Researcher: The site centres on an exposed isoleucine, just after two glycines in a loop of an InlB B-repeat-containing protein from Paenibacillus.

The target sequence is: MGAANVTLYAKWTLNPTYTVTYNGNGSTGGIAPLDSGTYEVGEAVVVLGQGSLVRTGYTFAGWNTLANGTGTNYAAGATLTMGAANVTLYAKWTPNPSYTVTYNGNGSASGSVPVDSEAYEVGETVNVLDKGTLVKEGHTFAGWNTASDGGGTDYA

The starting 68-residue minibinder is: ERRKKKTEELFEKAKKHLEESLKEQNGGKDVILEFVKKDEYSIVYKYDGKYYEIYKSPKAILITEVEL

A model of the two together, with the target as the first chain:
């Protein structure tokens, strides 16, 4: 130190901050929620819910750090500890169960049965198809029935 | 004054987020949002015959399709 009084001033640097971004990951509608916060390393982040995101035929199943679902899973409301990088959370989607309707000519002589290529979830309305080109000589089409002997439920 | 400016920045960020989300959903076409209405906590935009509300809460910004 020289022959004079010296004043020293503290030197400060700003800590880096990072963000969490939510991606719909194949959603068919709605908008992912937006976390407008910024986080330092070690801060706890409360993971958001699905917002208005929807994916037709699927149920939301939380978030994952990788789009293909092989990263770390986070449920809505879970806590994520922030690292030294921005985080993207990808929506996870589970397919809903579905079922089909199949038509049988039940001894028709010619023609093709109608094909319903739709898959139906429980509770969906099924509009029964017309007989198409089915023909059984000497007979008139009288609708569909769930049993081959006509003892089931009738559908026109 | 400063709070109003920060709120406007958050709504602009949310508008951009909505535009990007809709662009992803429409095959990558540019999105032009039509302003409908605004209050202290929300803005409503129209796109492709549908209305979208951007709602600002203390911890999150939520964007929901609404009926007007």
């Amino acid at each position: 130190m020289g022959a004079a009084n010296v004043t020293l001033y503290a030197k400060w640097t700003l800590n880096p901050t990072y963000t969490v971004t939510y991606n719909g990951n194949g959603s068919t509608g709605g908008i992912a929620p937006l976390d407008s916060g910024t986080y330092e390393v070690g801060e706890a982040v409360v993971v958001l819910g699905q917002g208005s995101l929807v994916r037709t035929g699927y149920t939301f199943a939380g978030w994952n750090t990788l789009a293909n679902g092989t990263g770390t899973n986070y449920a809505a409301g879970a806590t994520l500890t922030m690292g030294a990088a921005n985080v993207t959370l990808y929506a996870k989607w589970t397919p809903n169960p579905s079922y089909t309707v199949t038509y049988n000519g039940n001894g028709s002589a010619s023609g093709s049965v109608p094909v319903d290529s739709e898959a139906y979830e429980v509770g969906e309305t099924v509009n029964v198809l017309d007989k198409g080109t089915l023909v059984k000589e000497g007979h008139t089409f009288a609708g569909w029935n769930t049993a081959s002997d006509g003892g089931g439920t009738d559908y026109a | 004054e400063r709070r109003k400016k920060k709120t406007e920045e958050l709504f602009e960020k949310a508008k951009k987020h909505l535009e990007e989300s809709l662009k992803e959903q429409n095959g990558g076409k540019d999105v032009i949002l039509e302003f409908v209405k605004k209050d202290e906590y929300s803005i409503v935009y129209k796109y492709d015959g549908k209305y979208y509300e951007i709602y600002k809460s203390p911890k999150a910004i939520l964007i929901t399709e609404v009926e007007l």

Modeller: Every structure and change in binding here is computed, and none is measured. The binder meets the target with helix 1 and strand 4, both of which touch that isoleucine, target I31.

Researcher: Binder S21, in helix 1, rests against target I31. Is S21L likely to harm binding?

Modeller: Yes, likely harmful. No reliable pose emerges, perhaps because leucine needs more room than this spot offers.

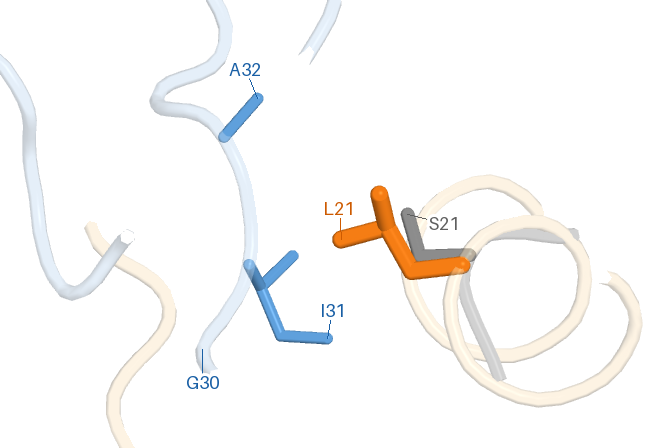
S21L, laid onto the earlier design's pose, near target G30, I31 and A32, with the old side chain gray, the new orange and target residues blue. Only one of the repeated predictions is pictured each time, with dashes for its possible hydrogen bonds; the text counts only contacts that most of the models share.

Researcher: Helix residue Q25 hydrogen-bonds to the backbone of target G30, while loop residue K59 grazes target L48. Do Q25Y and K59N together bring stronger binding?

Modeller: Yes, stronger binding is predicted, and this becomes the running best. Y25 lies across target T28, G29 and G30, hydrogen-bonding to S27 and both glycine backbones. N59 only brushes target D35 and L48. Glycines leave the backbone exposed, which plausibly suits a flat ring, though either substitution could contribute.

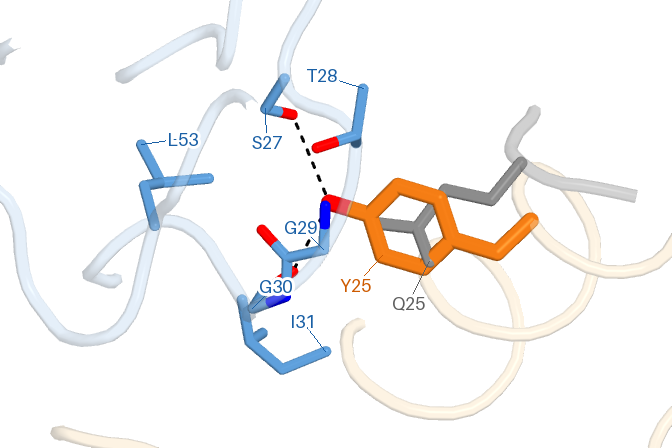
Q25Y beside target S27, T28, G29 and G30.

Researcher: Binder K6, in a loop, has no lasting target contact. Would you expect K6R to loosen the hold?

Modeller: No, the predicted hold is about unchanged, so K6 stays. Arginine keeps the charge and only skims target S36.

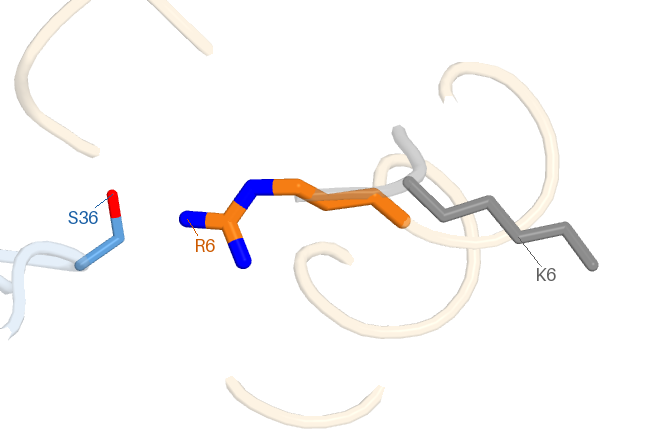
K6R near target S36.

Researcher: A60, on strand 4, sits against target L48. Is A60E likely to be harmful?

Modeller: Yes, likely harmful, and the binder's placement becomes uncertain. A longer, charged side chain probably fits poorly against leucine.

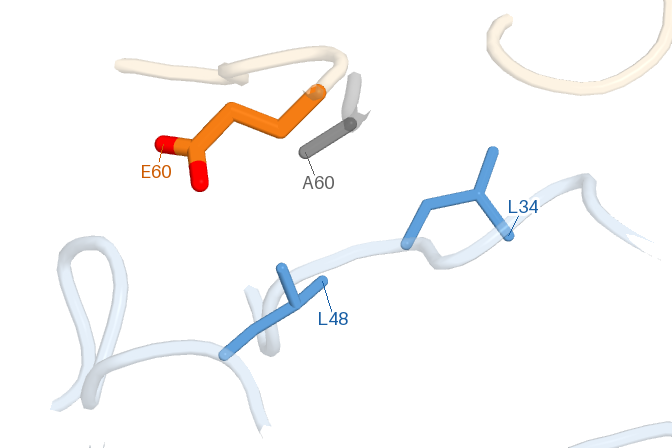
A60E with target L34 and L48.

Researcher: Loop residue R3 makes no steady contact, and helix residue L22 grazes target I31. Do R3S and L22F improve on the running best?

Modeller: No, predicted binding weakens sharply, with no dependable pose. Phenylalanine may crowd the helix near I31, but its effect cannot be separated from that of R3S.

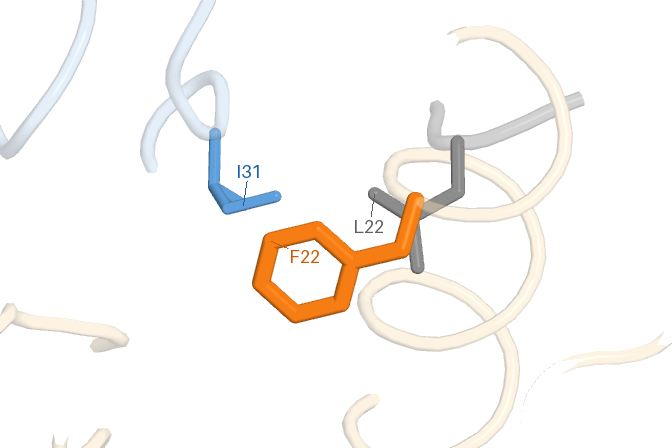
L22F near target I31.

Researcher: T64, on strand 4, lies against target S52. Would T64K loosen the hold?

Modeller: Yes, it loosens in the model. Lysine hardly reaches S52, suggesting that compact, branched threonine fits there better than a flexible chain.

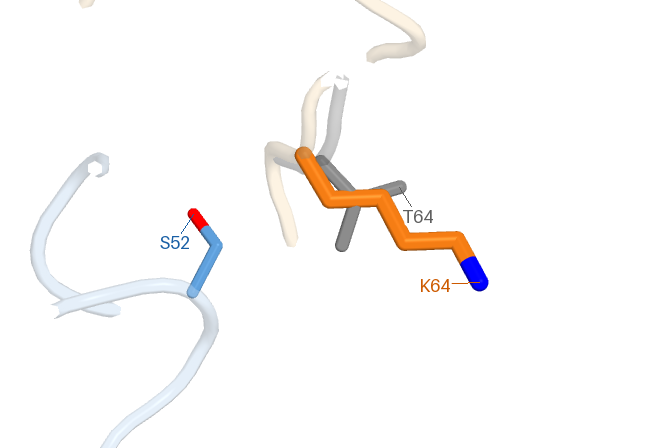
T64K beside target S52.

Researcher: Loop residue E1 has no steady partner, and helix residue A14 just reaches target L34. Are E1W and A14I likely to hurt?

Modeller: Yes, likely very harmful, leaving no trustworthy pose. Isoleucine may overfill the space by L34, although E1W could also matter.

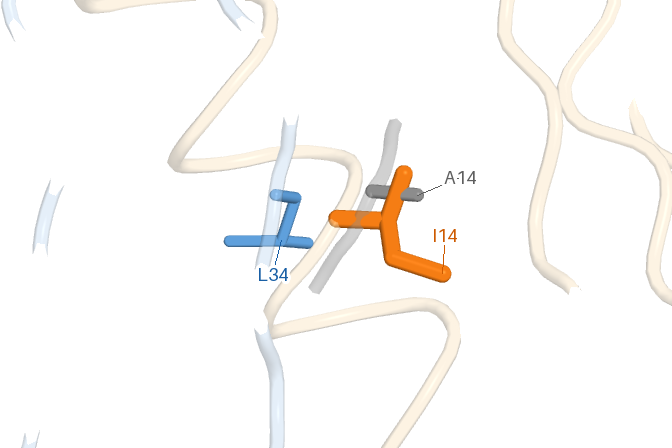
A14I near target L34.

Researcher: L22 brushes target I31, and L62, on strand 4, brushes target P33. Does L22F with L62I strengthen binding?

Modeller: No, binding is predicted to be far weaker, and the pose is unresolved. Both variants containing L22F fare badly, which casts suspicion on it without isolating it.

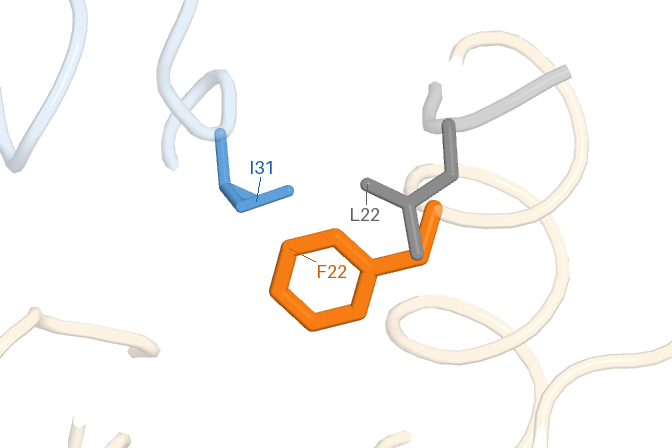
L22F beside target I31.

Researcher: I61, on strand 4, nestles against target L34, and their backbones share a hydrogen bond. Would I61G loosen the hold?

Modeller: Yes, the computed hold loosens greatly, with no credible pose. Glycine removes the hydrophobic side chain and probably makes the strand too flexible to pair well.

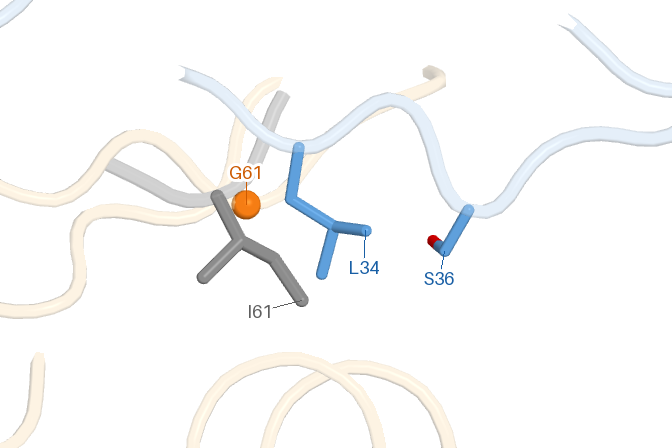
I61G with target L34 and S36.

Researcher: Y25 covers the target's S27 to G30 stretch, while V44, on strand 2, has no regular target contact. Are Y25Q and V44I likely to be harmful?

Modeller: Yes, likely harmful. Glutamine keeps only the hydrogen bond to the G30 backbone, and I44 stays off the target. N59 is still present, so this points to tyrosine as the source of the earlier gain, though V44I clouds the comparison.

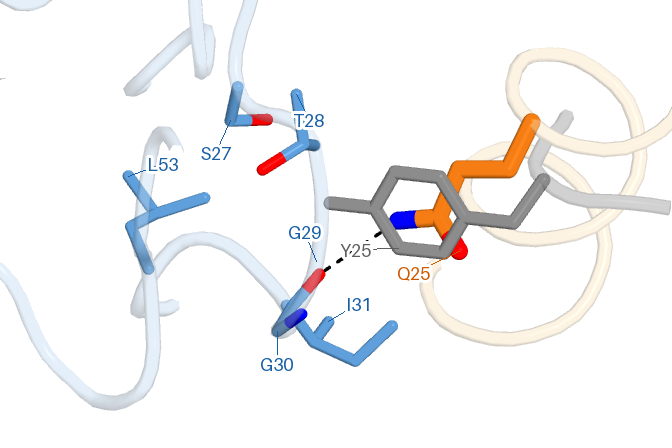
Y25Q beside target S27, T28, G29 and G30.

Researcher: Back at A60, against target L48, does A60N bring stronger binding?

Modeller: No, modelled binding falls steeply, and no pose is convincing. Asparagine is uncharged, so size or polarity better explains what it shares with glutamate.

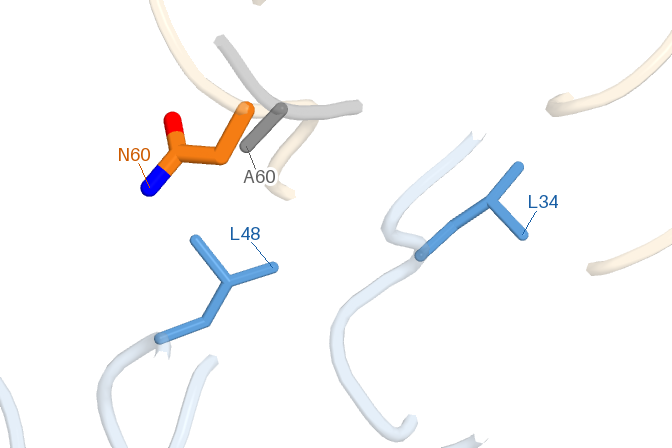
A60N with target L34 and L48.

Researcher: L18, in helix 1, presses on target I31. Would you expect L18D to loosen the hold?

Modeller: Yes, I expect it to loosen greatly; the complex cannot be placed reliably. Aspartate presumably trades a hydrophobic contact for a charge that is costly to bury.

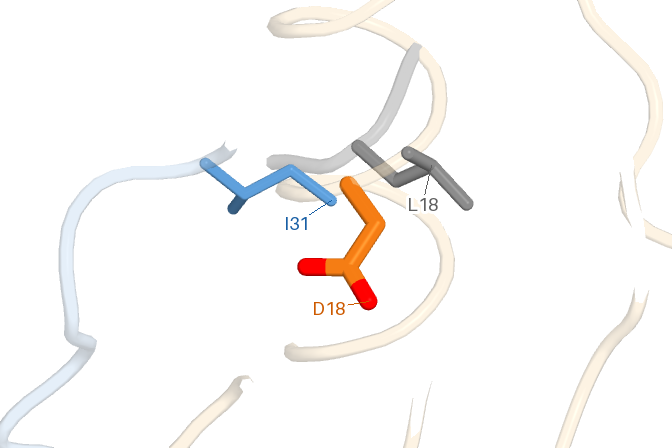
L18D beside target I31.

Researcher: I63, on strand 4, touches target I31, and its backbone hydrogen-bonds to target S52. Is I63H likely to be harmful?

Modeller: Yes, likely severely so, with the pose left in doubt. A polar ring probably cannot match isoleucine's fit against I31.

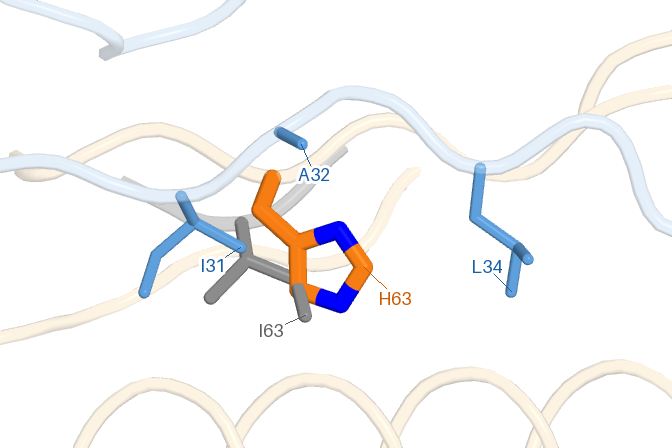
I63H with target I31, A32 and L34.

Researcher: I61 meets target L34 through both backbone and side chain. Does I61L strengthen binding?

Modeller: No, predicted binding roughly matches the running best, which keeps I61. Leucine preserves both interactions, so hydrophobic bulk seems to matter more than branching.

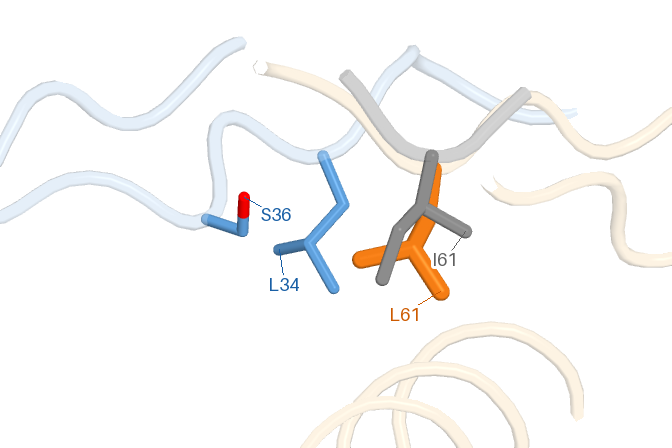
I61L with target L34 and S36.

Researcher: L62 makes only glancing contact with target P33. Would L62Y loosen the hold?

Modeller: No, it tightens in the prediction, giving a new running best. Tyrosine settles onto P33, and the favorable stacking of aromatic rings on proline is a likely reason. Meanwhile binder H17 gains packing against target L34, and binder K13 loses it.

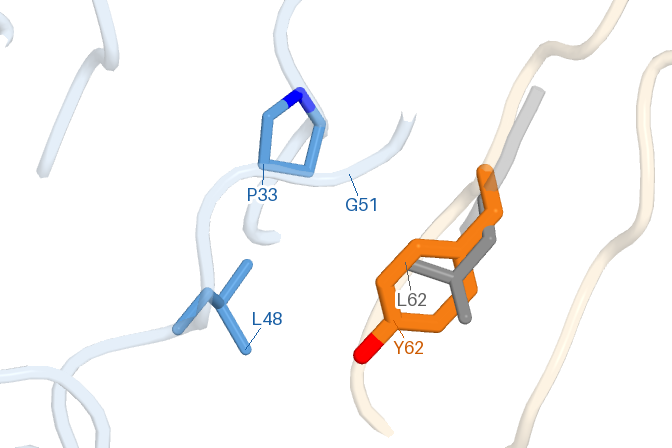
L62Y with target P33, L48 and G51.

Researcher: In helix 1, A14 grazes target L34 and L18 leans on target I31. Are A14V and L18F likely to do harm?

Modeller: Yes, likely great harm, and no clear pose forms. Both add bulk, so crowding is plausible, but neither can be singled out.

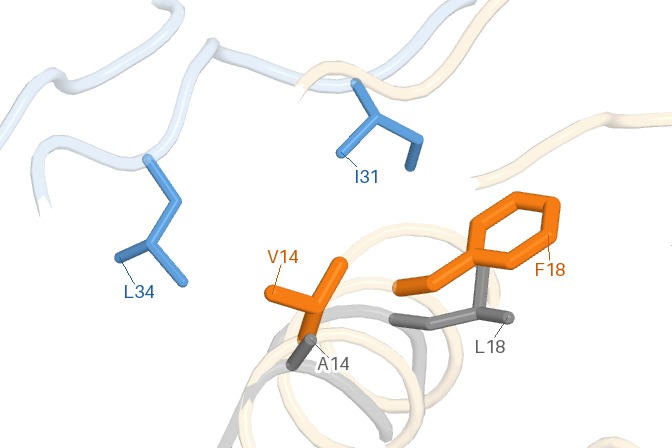
A14V and L18F with target I31 and L34.

Researcher: K13, in the same helix, now scarcely touches target L34. Does K13W bring stronger binding?

Modeller: Yes, stronger binding is predicted, and the substitution is kept. Tryptophan spreads over target L34, D35 and S36, while binder L10 loses its contact with S36. The broad ring probably covers this stretch better than lysine can.

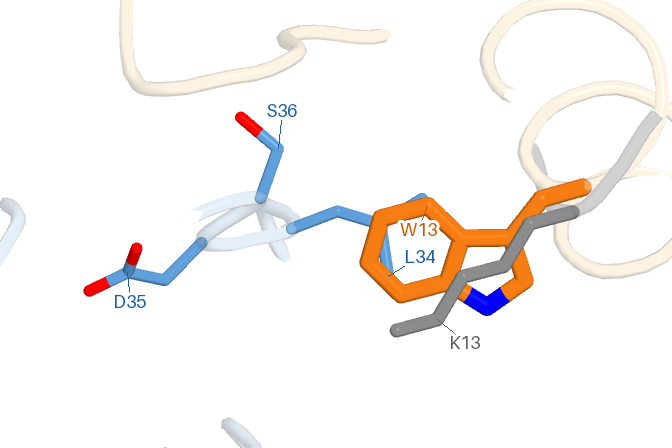
K13W with target L34, D35 and S36.

Researcher: A60 still rests on target L48. With Y62 and W13 present, would A60E loosen the hold?

Modeller: Yes, the predicted hold loosens greatly. Glutamate has no steady target contact. Binder N59 loses its backbone hydrogen bonds to target S36, and I61 loses its bond to target L34, though I63 gains contact with L34. The larger, polar residue seems to disrupt the strand pairing.

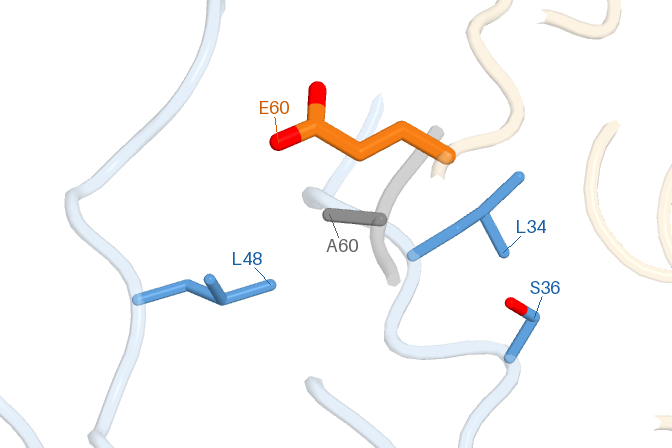
A60E with target L34, S36 and L48.

Researcher: Which design comes out best overall?

Modeller: The one carrying K13W, Q25Y, K59N and L62Y. It is predicted to bind far better than the start, with a confidently modelled interface.

Its sequence is: ERRKKKTEELFEWAKKHLEESLKEYNGGKDVILEFVKKDEYSIVYKYDGKYYEIYKSPNAIYITEVEL

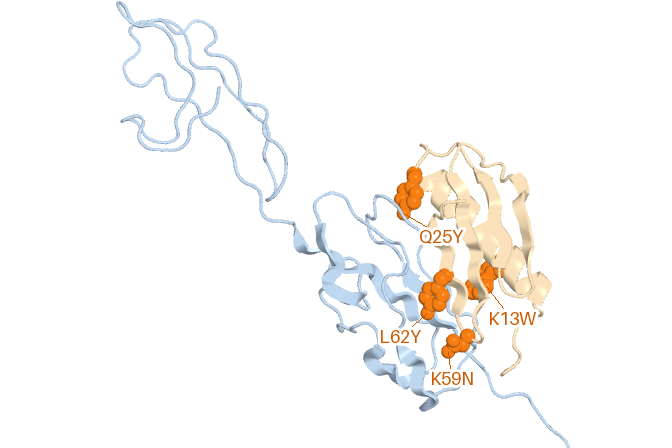
The whole final complex, with the target pale blue, the binder pale orange and side chains that differ from the start as orange spheres.

Researcher: What does this target want from a binder?

Modeller: The predictions favor a close fit around target I31, from hydrophobic L18 and I63, small S21, and H17, which also hydrogen-bonds to the target's A32 backbone. They favor backbone pairing of binder N59 and I61 with target S36 and L34, with isoleucine or leucine at 61, alanine at 60 against target L48, and threonine at 64 against target S52.

Around that core they favor aromatic rings on the target's loop: W13 over L34 to S36, Y62 on P33, and Y25 along S27 to G30. They disfavor larger polar residues at binder position 60, glycine at 61, lysine at 64, aspartate at 18, histidine at 63 and leucine at 21. Extra bulk at 14, 18 and 22 also looks risky, though that evidence comes only from paired substitutions.